The target was a bacterial acyl-CoA hydrolase.

Target sequence: MQQELDSKTMQHHKLVLPEHMNHQGSLFGGYLLMWIDEVAYMTANLHFPGHRFVTIALDNVEFKHRIECGEIICFLALLEKQGNTSLTYRISVTGTREQSDKLLFETRVSFVSVDDKGKKVLLKI

Starting antibody Fv, numbered sequentially along each chain: VH: EVKLEESGGGLVQAGGSMKLSCVASGFTFSDAWMNWVRQSPEKGLEWVAEIGNASKDYATHYAESVKGRFSISRDDSRSTVYLQMNNLRAEDTGIYYCTRSEEGLFGPMAYWGQGTSVTVSS VL: DIVLTQSPASLAVSPGQRATISCRPSESYRIEKYADLNWFQQKPGQPPKLLIYAAFLRASGVPARFTGSGSGTDFSLNIHPMEEDDIAMYFCQQPHKGIYTFGGGTKLEIK

Modelled complex:
């Protein structure tokens, strides 16, 4: 686990809208996964500019909390592991207004740096 | 652990009526969304109806094939969901399962009862 | 309303080999990459058992040899290595537009 957080680590917020609802009237998990992937991707590009990243894994997913329409949720992506060609980010999703500071969801997203032909490329510090 | 136990099935003549029950335990029933799913050799698995909890004003939804004939209801004090079936047809024959969807962002039908058999004779 | 077309209707696979079952919805769900597509296993005399939800997420207690993949209108359940305990009917399901739809099922047998 990285001891020091990069000053480029960002909080991201999303307003949950009626169009994001699942059948039961809470946030559809597919949108949450899409946003997690986007936040992790953006964070990786800010931390390691000039690389082409592809997502290779999304880990250990448990979906126990409802997220309702009108909630504002906050994403934080922290670099957890850096290999020679790979990165792993821990993404936490927390509530703000209705579920203030409650951890709603946490997962890991792994990337590999690749060239334009899909071959692995060493990360540049 | 989650348990769902259906009852009330049997033989009924076409045009008749029947009421199924499903008694639940092992979870907070009043928060749960409940479903009926039926199975026959001809049609396989077919979702029939769902009922939401109090926070969704007990909203109900029905498969088109049963709309107007079937009614889903619940009694939270008895942890029981019901399916009232009217104007039964031969194609309503099958095993009727009570199911509970997982709570959360995807809500898959993770818990199923053993089913109760319904046979509609003409 | 959507239709989920499963293929093949029946499949025989030797133990240790790979079994692949296809599910094709008649239209795409609201988002393609993380679509809400579920897989169930049903052994004789038993109710269906959830294996996979959200196209690729394994339900609690499901072995890693079961994997789901796909997007849009083309989804697969993969079983590798095939074991004798995997003989069952397999159904896909998608909750879409306020209803749930099941595929027609695939019977998996030992070759």
């Amino acid at each position: 686990m990285q001891q020091e957080l990069d000053s480029k680590t960002m909080q991201h917020h999303k307003l949950v809208l009626p169009e994001h609802m699942n059948h039961q009237g809470s946030l559809f998990g597919g949108y949450l996964l899409m946003w997690i992937d986007e936040v992790a991707y953006m964070t990786a590009n800010l931390h390691f500019p000039g690389h082409r990243f592809v997502t290779i894994a999304l880990d250990n997913v448990e979906f126990k909390h409802r997220i309702e329409c009108g909630e504002i949720i906050c994403f934080l992506a922290l670099l957890e592991k850096q290999g020679n060609t790979s990165l792993t980010y821990r993404i936490s999703v927390t509530g703000t207004r209705e579920q203030s500071d409650k951890l709603l969801f946490e997962t890991r997203v792994s990337f590999v740096s690749v060239d334009d032909k899909g071959k692995k490329v060493l990360l540049k510090i | 652990e989650v348990k769902l136990e259906e009852s009330g099935g049997g033989l009924v003549q076409a045009g008749g009526s029947m009421k199924l029950s499903c008694v639940a335990s092992g979870f907070t029933f009043s928060d749960a969304w409940m479903n009926w799913v039926r199975q026959s050799p001809e049609k396989g698995l077919e979702w029939v109806a769902e009922i939401g909890n109090a926070s969704k004003d007990y909203a109900t939804h029905y498969a088109e094939s049963v709309k107007g004939r079937f009614s889903i209801s619940r009694d939270d004090s008895r942890s029981t969901v019901y399916l009232q079936m009217n104007n039964l047809r031969a194609e309503d024959t099958g095993i009727y399962y009570c199911t509970r969807s997982e709570e959360g962002l995807f809500g898959p039908m993770a818990y199923w009862g053993q089913g109760t058999s319904v046979t509609v004779s003409s | 309303d959507i239709v989920l077309t499963q293929s093949p209707a029946s499949l025989a696979v030797s133990p240790g080999q790979r079994a692949t079952i296809s599910c094709r919805p008649s239209e795409s769900y609201r988002i393609e990459k993380y679509a809400d597509l579920n897989w169930f296993q049903q052994k004789p005399g038993q109710p269906p058992k959830l294996l996979i939800y959200a196209a690729f997420l394994r339900a609690s207690g499901v072995p890693a040899r079961f994997t789901g993949s796909g997007s849009g209108t083309d989804f697969s359940l993969n079983i590798h290595p095939m074991e004798e305990d995997d003989i069952a009917m397999y159904f896909c399901q998608q909750p879409h537009k306020g209803i749930y739809t099941f595929g027609g099922g695939t019977k998996l047998e030992i070759k």

All structures and outcomes described here were computed from a structural model, and remain plausible predictions that no measurement has checked.

The first design replaced G with P at heavy-chain position 107, in CDR-H3, and was superior to the starting antibody by the score. Glycine had only grazed target Q24, whereas the proline ring rested against both H23 and Q24. The added surface, and perhaps a stiffer loop, apparently outweighed two losses at heavy-chain L105: its backbone hydrogen bond to target N22 and its contact with target I67. This design became the current lead.

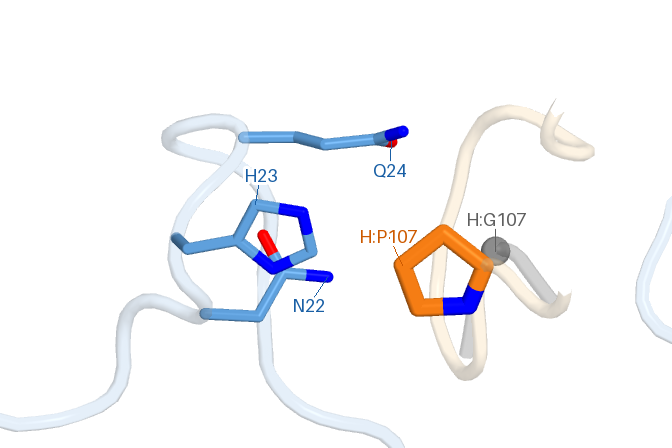
G to P at heavy-chain position 107 is shown near target N22, H23 and Q24, with the old residue gray, the new one orange and the target's residues blue. The close-ups each come from a single predicted structure, whose polar contacts are dashed; only those that persist from model to model count as bonds in the text.

Next came Y to N at light-chain position 34, in CDR-L1. By the score, it was far inferior to the current lead. Tyrosine had lain against target G30, L33, M34 and D37 and hydrogen-bonded to D37. Asparagine made no lasting contact, probably being too short and polar to cover this largely nonpolar helical surface. Contacts in CDR-H3 also shifted, with heavy-chain L105 and F106 both leaving target F63. Tyrosine was kept.

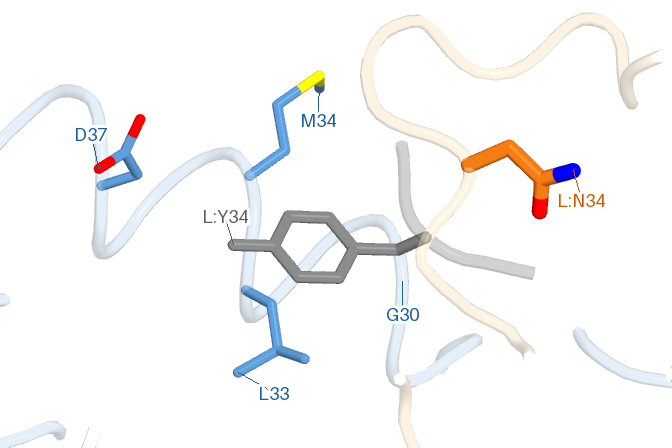
Y to N at light-chain position 34 is shown with target G30, L33, M34 and D37.

Two CDR-H3 replacements were made together, L to G at heavy-chain position 105 and P to V at heavy-chain position 108, and the pair proved superior by the score. Glycine gave up leucine's packing against target L27, G29, L32 and F63 but kept the backbone-to-backbone hydrogen bond with G29. Neither residue at position 108 steadily touched the target, and three light-chain residues also lost packing, so the contacts did not explain the gain. The loop may have adopted a more comfortable shape, although neither replacement could be credited alone. Both entered the current lead.

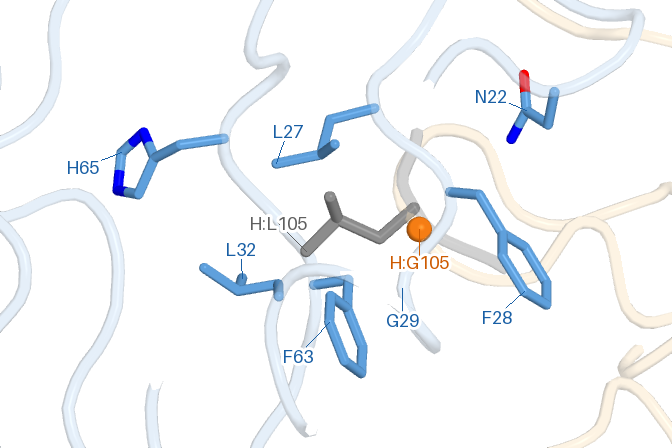
L to G at heavy-chain position 105 is shown among target residues including L27, G29, L32 and F63.

Replacing F with S at heavy-chain position 106 gave a design that was greatly inferior by the score. The phenyl ring had spanned target F28, G29, G30, L33 and F63, of which the small, polar serine reached only F63. Backbone hydrogen bonds from heavy-chain E102 and G104 to target Q24 disappeared too, suggesting that the ring both filled a hydrophobic patch and steadied its loop. New packing elsewhere did not compensate, and phenylalanine stayed.

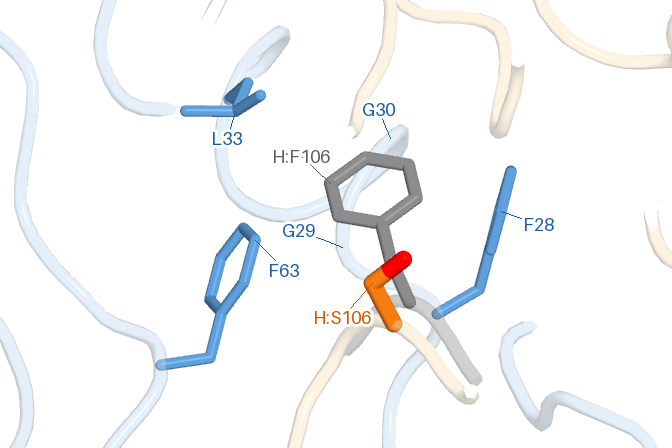
F to S at heavy-chain position 106 is shown with target F28, G29, G30, L33 and F63.

The next design combined K to Y at light-chain position 33, in CDR-L1, with R to L at light-chain position 58, in CDR-L2. It was inferior by the score. Lysine had formed a salt bridge with target D37, while the uncharged tyrosine found no stable partner, and neighboring light-chain Y34 stopped packing against D37. Position 58 had no steady contact in either form. The lost charge pair was the likelier cause, but the replacements were not tested separately, and neither was kept.

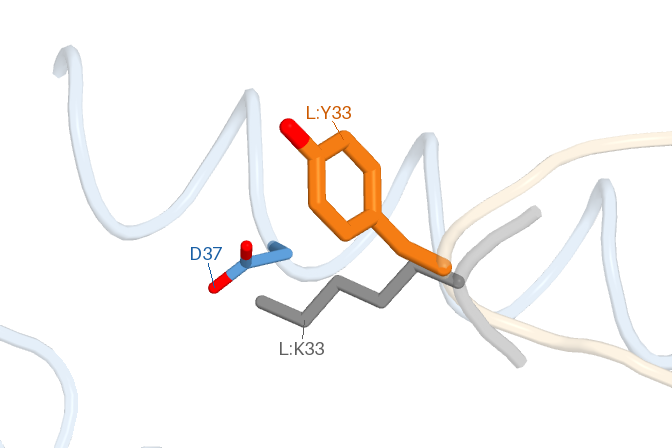
K to Y at light-chain position 33 is shown with target D37.

With Y to V at light-chain position 100, in CDR-L3, the score was essentially unchanged. Tyrosine had hydrogen-bonded to target H23, and valine, shorter and lacking a hydroxyl, made no persistent contact. That bond therefore seemed to contribute little, although small contact changes elsewhere blurred the comparison. The current lead retained tyrosine.

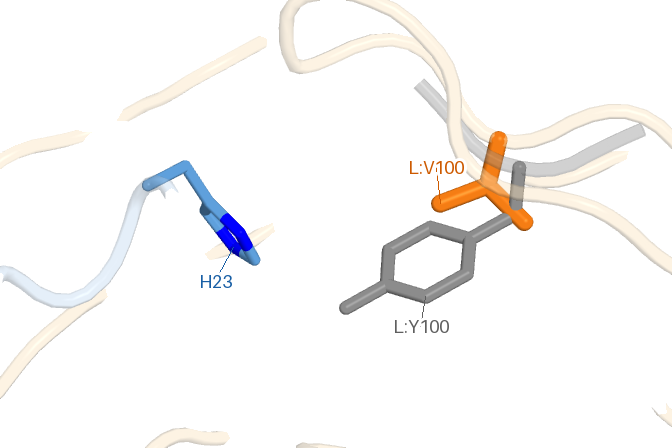
Y to V at light-chain position 100 is shown with target H23.

A design with Y to P at light-chain position 34 was inferior by the score and was set aside. Proline touched target F28, G30, Y31 and M34, but lacked tyrosine's reach to L33 and L58 and its hydrogen bond to D37. Nearby, light-chain R30 lost a hydrogen bond to the backbone of target M21. Like the asparagine result, this suggested that the site suited a long aromatic side chain with a polar tip.

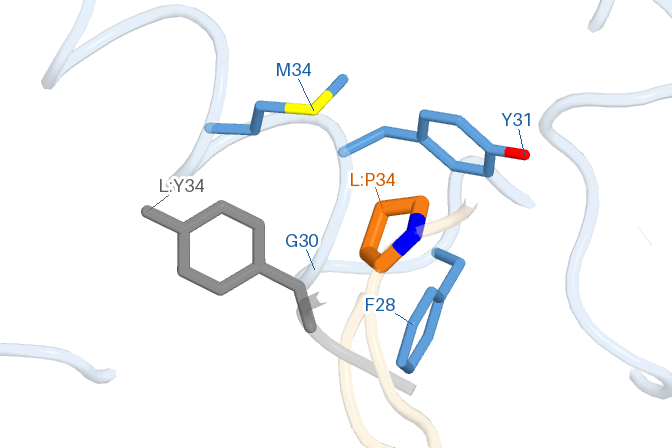
Y to P at light-chain position 34 is shown with target F28, G30, Y31 and M34, the old binder overlaid on the new pose.

The replacement of G with I at heavy-chain position 105 was inferior to the current lead by the score. Isoleucine preserved the backbone bond with target G29 and added packing against target L27, G29, F63 and F105. However, adjacent heavy-chain F106 lost target F28 and G30. The branched side chain may have gained its contacts by displacing a more valuable neighbor, and glycine remained.

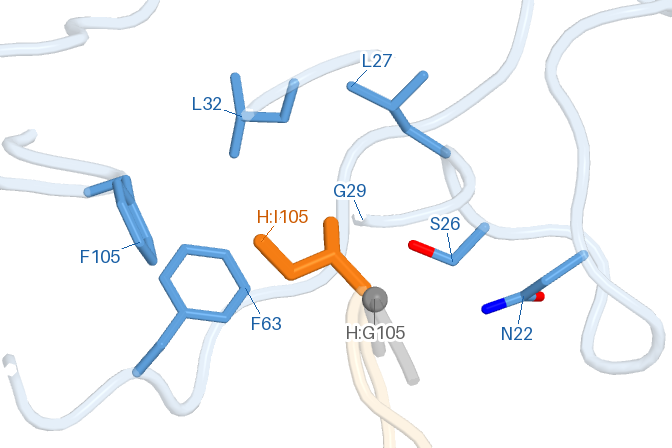
G to I at heavy-chain position 105 is shown among target residues including L27, G29, F63 and F105.

Changing L to I at light-chain position 57, in CDR-L2, left the design about level by the score. Leucine had brushed target L33 and L58, and isoleucine leaned on target V61 instead. One modest hydrophobic contact seemed as good as another here, and the replacement was not carried forward.

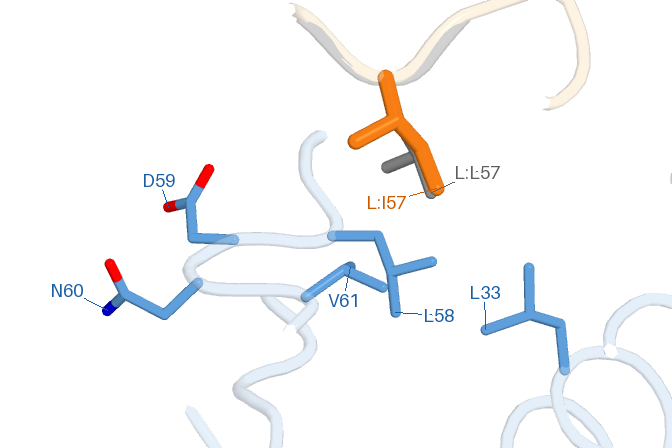
L to I at light-chain position 57 is shown near target residues including L33, L58 and V61.

The design with I to T at light-chain position 31, in CDR-L1, was comparable to the current lead by the score. Isoleucine had covered target F28, G30, Y31 and M34, while the smaller threonine held only Y31. Either that packing was dispensable or a new hydrogen bond between heavy-chain S55 and target R66 offset its loss. Isoleucine was retained.

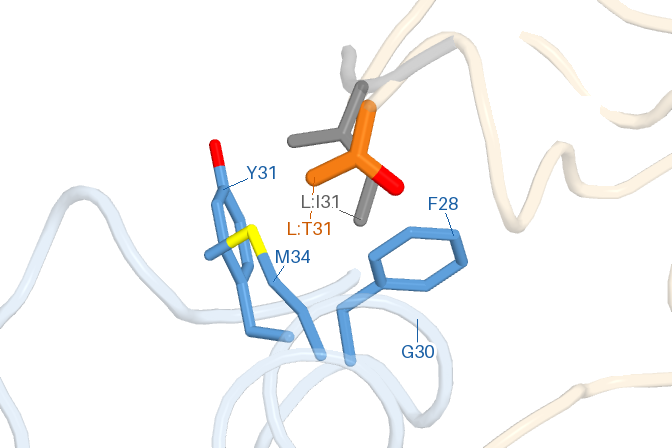
I to T at light-chain position 31 is shown with target F28, G30, Y31 and M34.

In CDR-L3, P to Q at light-chain position 95 produced a design superior by the score. Proline had made no steady contact, but glutamine both lay against target H23 and hydrogen-bonded to it, while light-chain Y100 gave up its own bond to that histidine. The flexible, amide-tipped side chain was plausibly the better-placed partner. This design became the current lead.

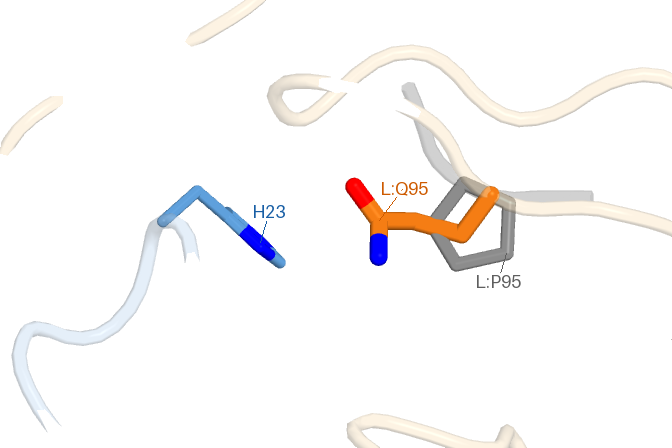
P to Q at light-chain position 95 is shown with target H23.

The score hardly moved with D to N at light-chain position 36, in CDR-L1. These similarly shaped residues both rested against target F28, so the negative charge appeared to matter little. Aspartate stayed.

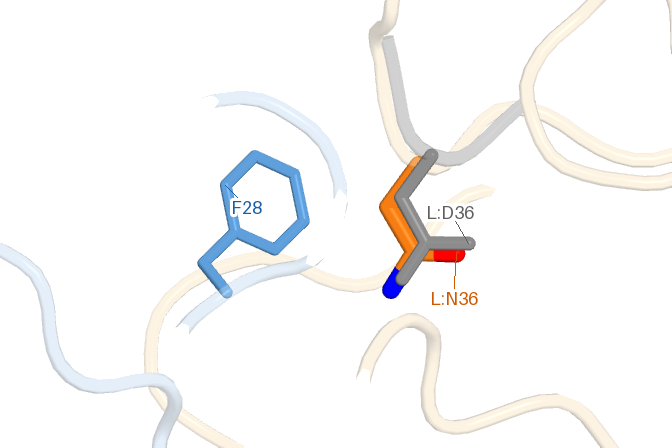
D to N at light-chain position 36 is shown with target F28.

Replacing E with P at heavy-chain position 102, in CDR-H3, made the design inferior by the score. The backbone hydrogen bond to target Q24 survived, while target H23 lost its packing with heavy-chain W33 and regained a bond to light-chain Y100. These shifts offered no clear explanation, though proline may have constrained the loop unfavorably. Glutamate was kept.

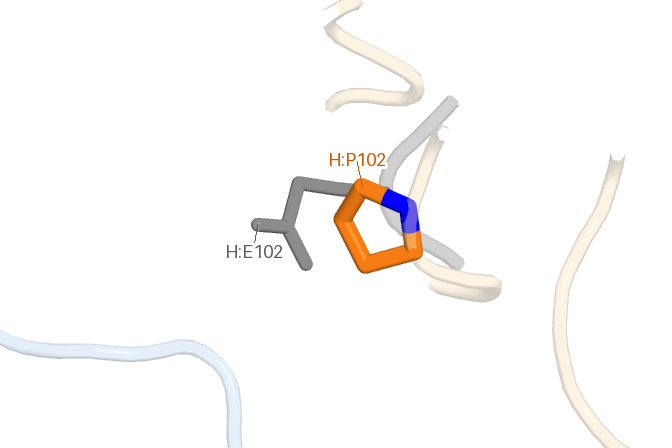
E to P at heavy-chain position 102 is shown, with no target residue near enough to draw.

A design carrying G to S at heavy-chain position 105 was inferior by the score and was not adopted. Serine kept the backbone bond with target G29 and added a hydrogen bond to the backbone of target L27. Yet heavy-chain F106 lost target F28 and G30, just as it had beside isoleucine. Since a small polar residue and a bulky nonpolar one shared this effect, the loop probably benefited from glycine's compactness or backbone freedom.

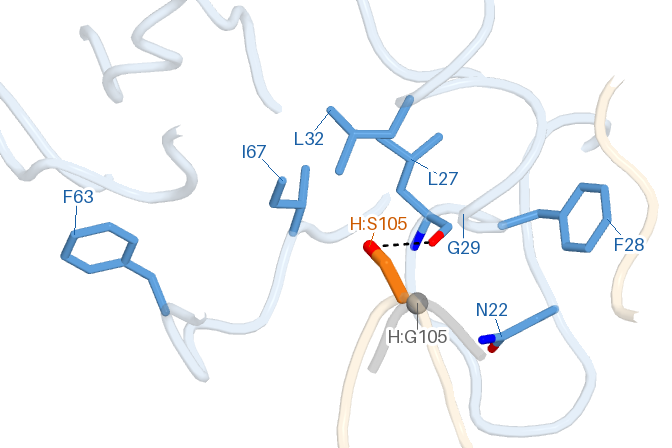
G to S at heavy-chain position 105 is shown among target residues including L27, F28 and G29.

The best design overall carried L to G at position 105, G to P at position 107 and P to V at position 108 in the heavy chain, with P to Q at light-chain position 95. It was far superior to the starting antibody by the score, and its interface was predicted with confidence.

Final sequence: VH: EVKLEESGGGLVQAGGSMKLSCVASGFTFSDAWMNWVRQSPEKGLEWVAEIGNASKDYATHYAESVKGRFSISRDDSRSTVYLQMNNLRAEDTGIYYCTRSEEGGFPVMAYWGQGTSVTVSS VL: DIVLTQSPASLAVSPGQRATISCRPSESYRIEKYADLNWFQQKPGQPPKLLIYAAFLRASGVPARFTGSGSGTDFSLNIHPMEEDDIAMYFCQQQHKGIYTFGGGTKLEIK

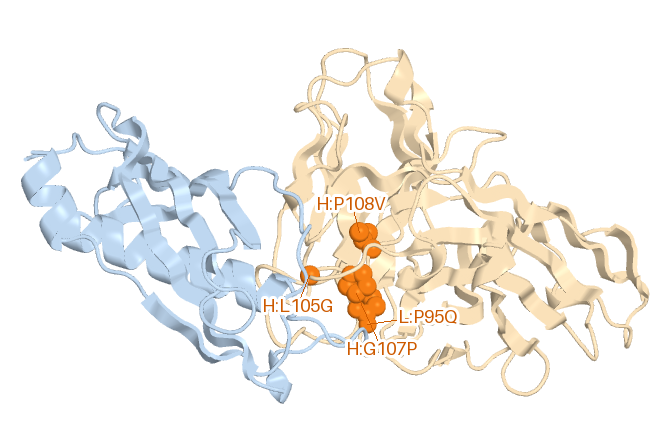
The whole final complex is shown with the target pale blue, the binder pale orange and the side chains that differ from the start as orange spheres.

Against this target, the predictions favored two aromatic anchors: heavy-chain F106 on the hydrophobic patch around target F28, L33 and F63, and light-chain Y34 along the helix, hydrogen-bonded to target D37. A positive charge at light-chain position 33 probably helped by pairing with the same aspartate. Around target H23 and Q24, they favored proline packing from heavy-chain position 107 and a hydrogen-bonding glutamine at light-chain position 95, while heavy-chain position 105 did best as a glycine meeting target G29 through its backbone. Light-chain positions 31, 36, 57 and 100 tolerated the replacements tried. The predictions argued against shrinking either anchor, placing proline at heavy-chain position 102, or adding a side chain at heavy-chain position 105, even one that made new contacts of its own.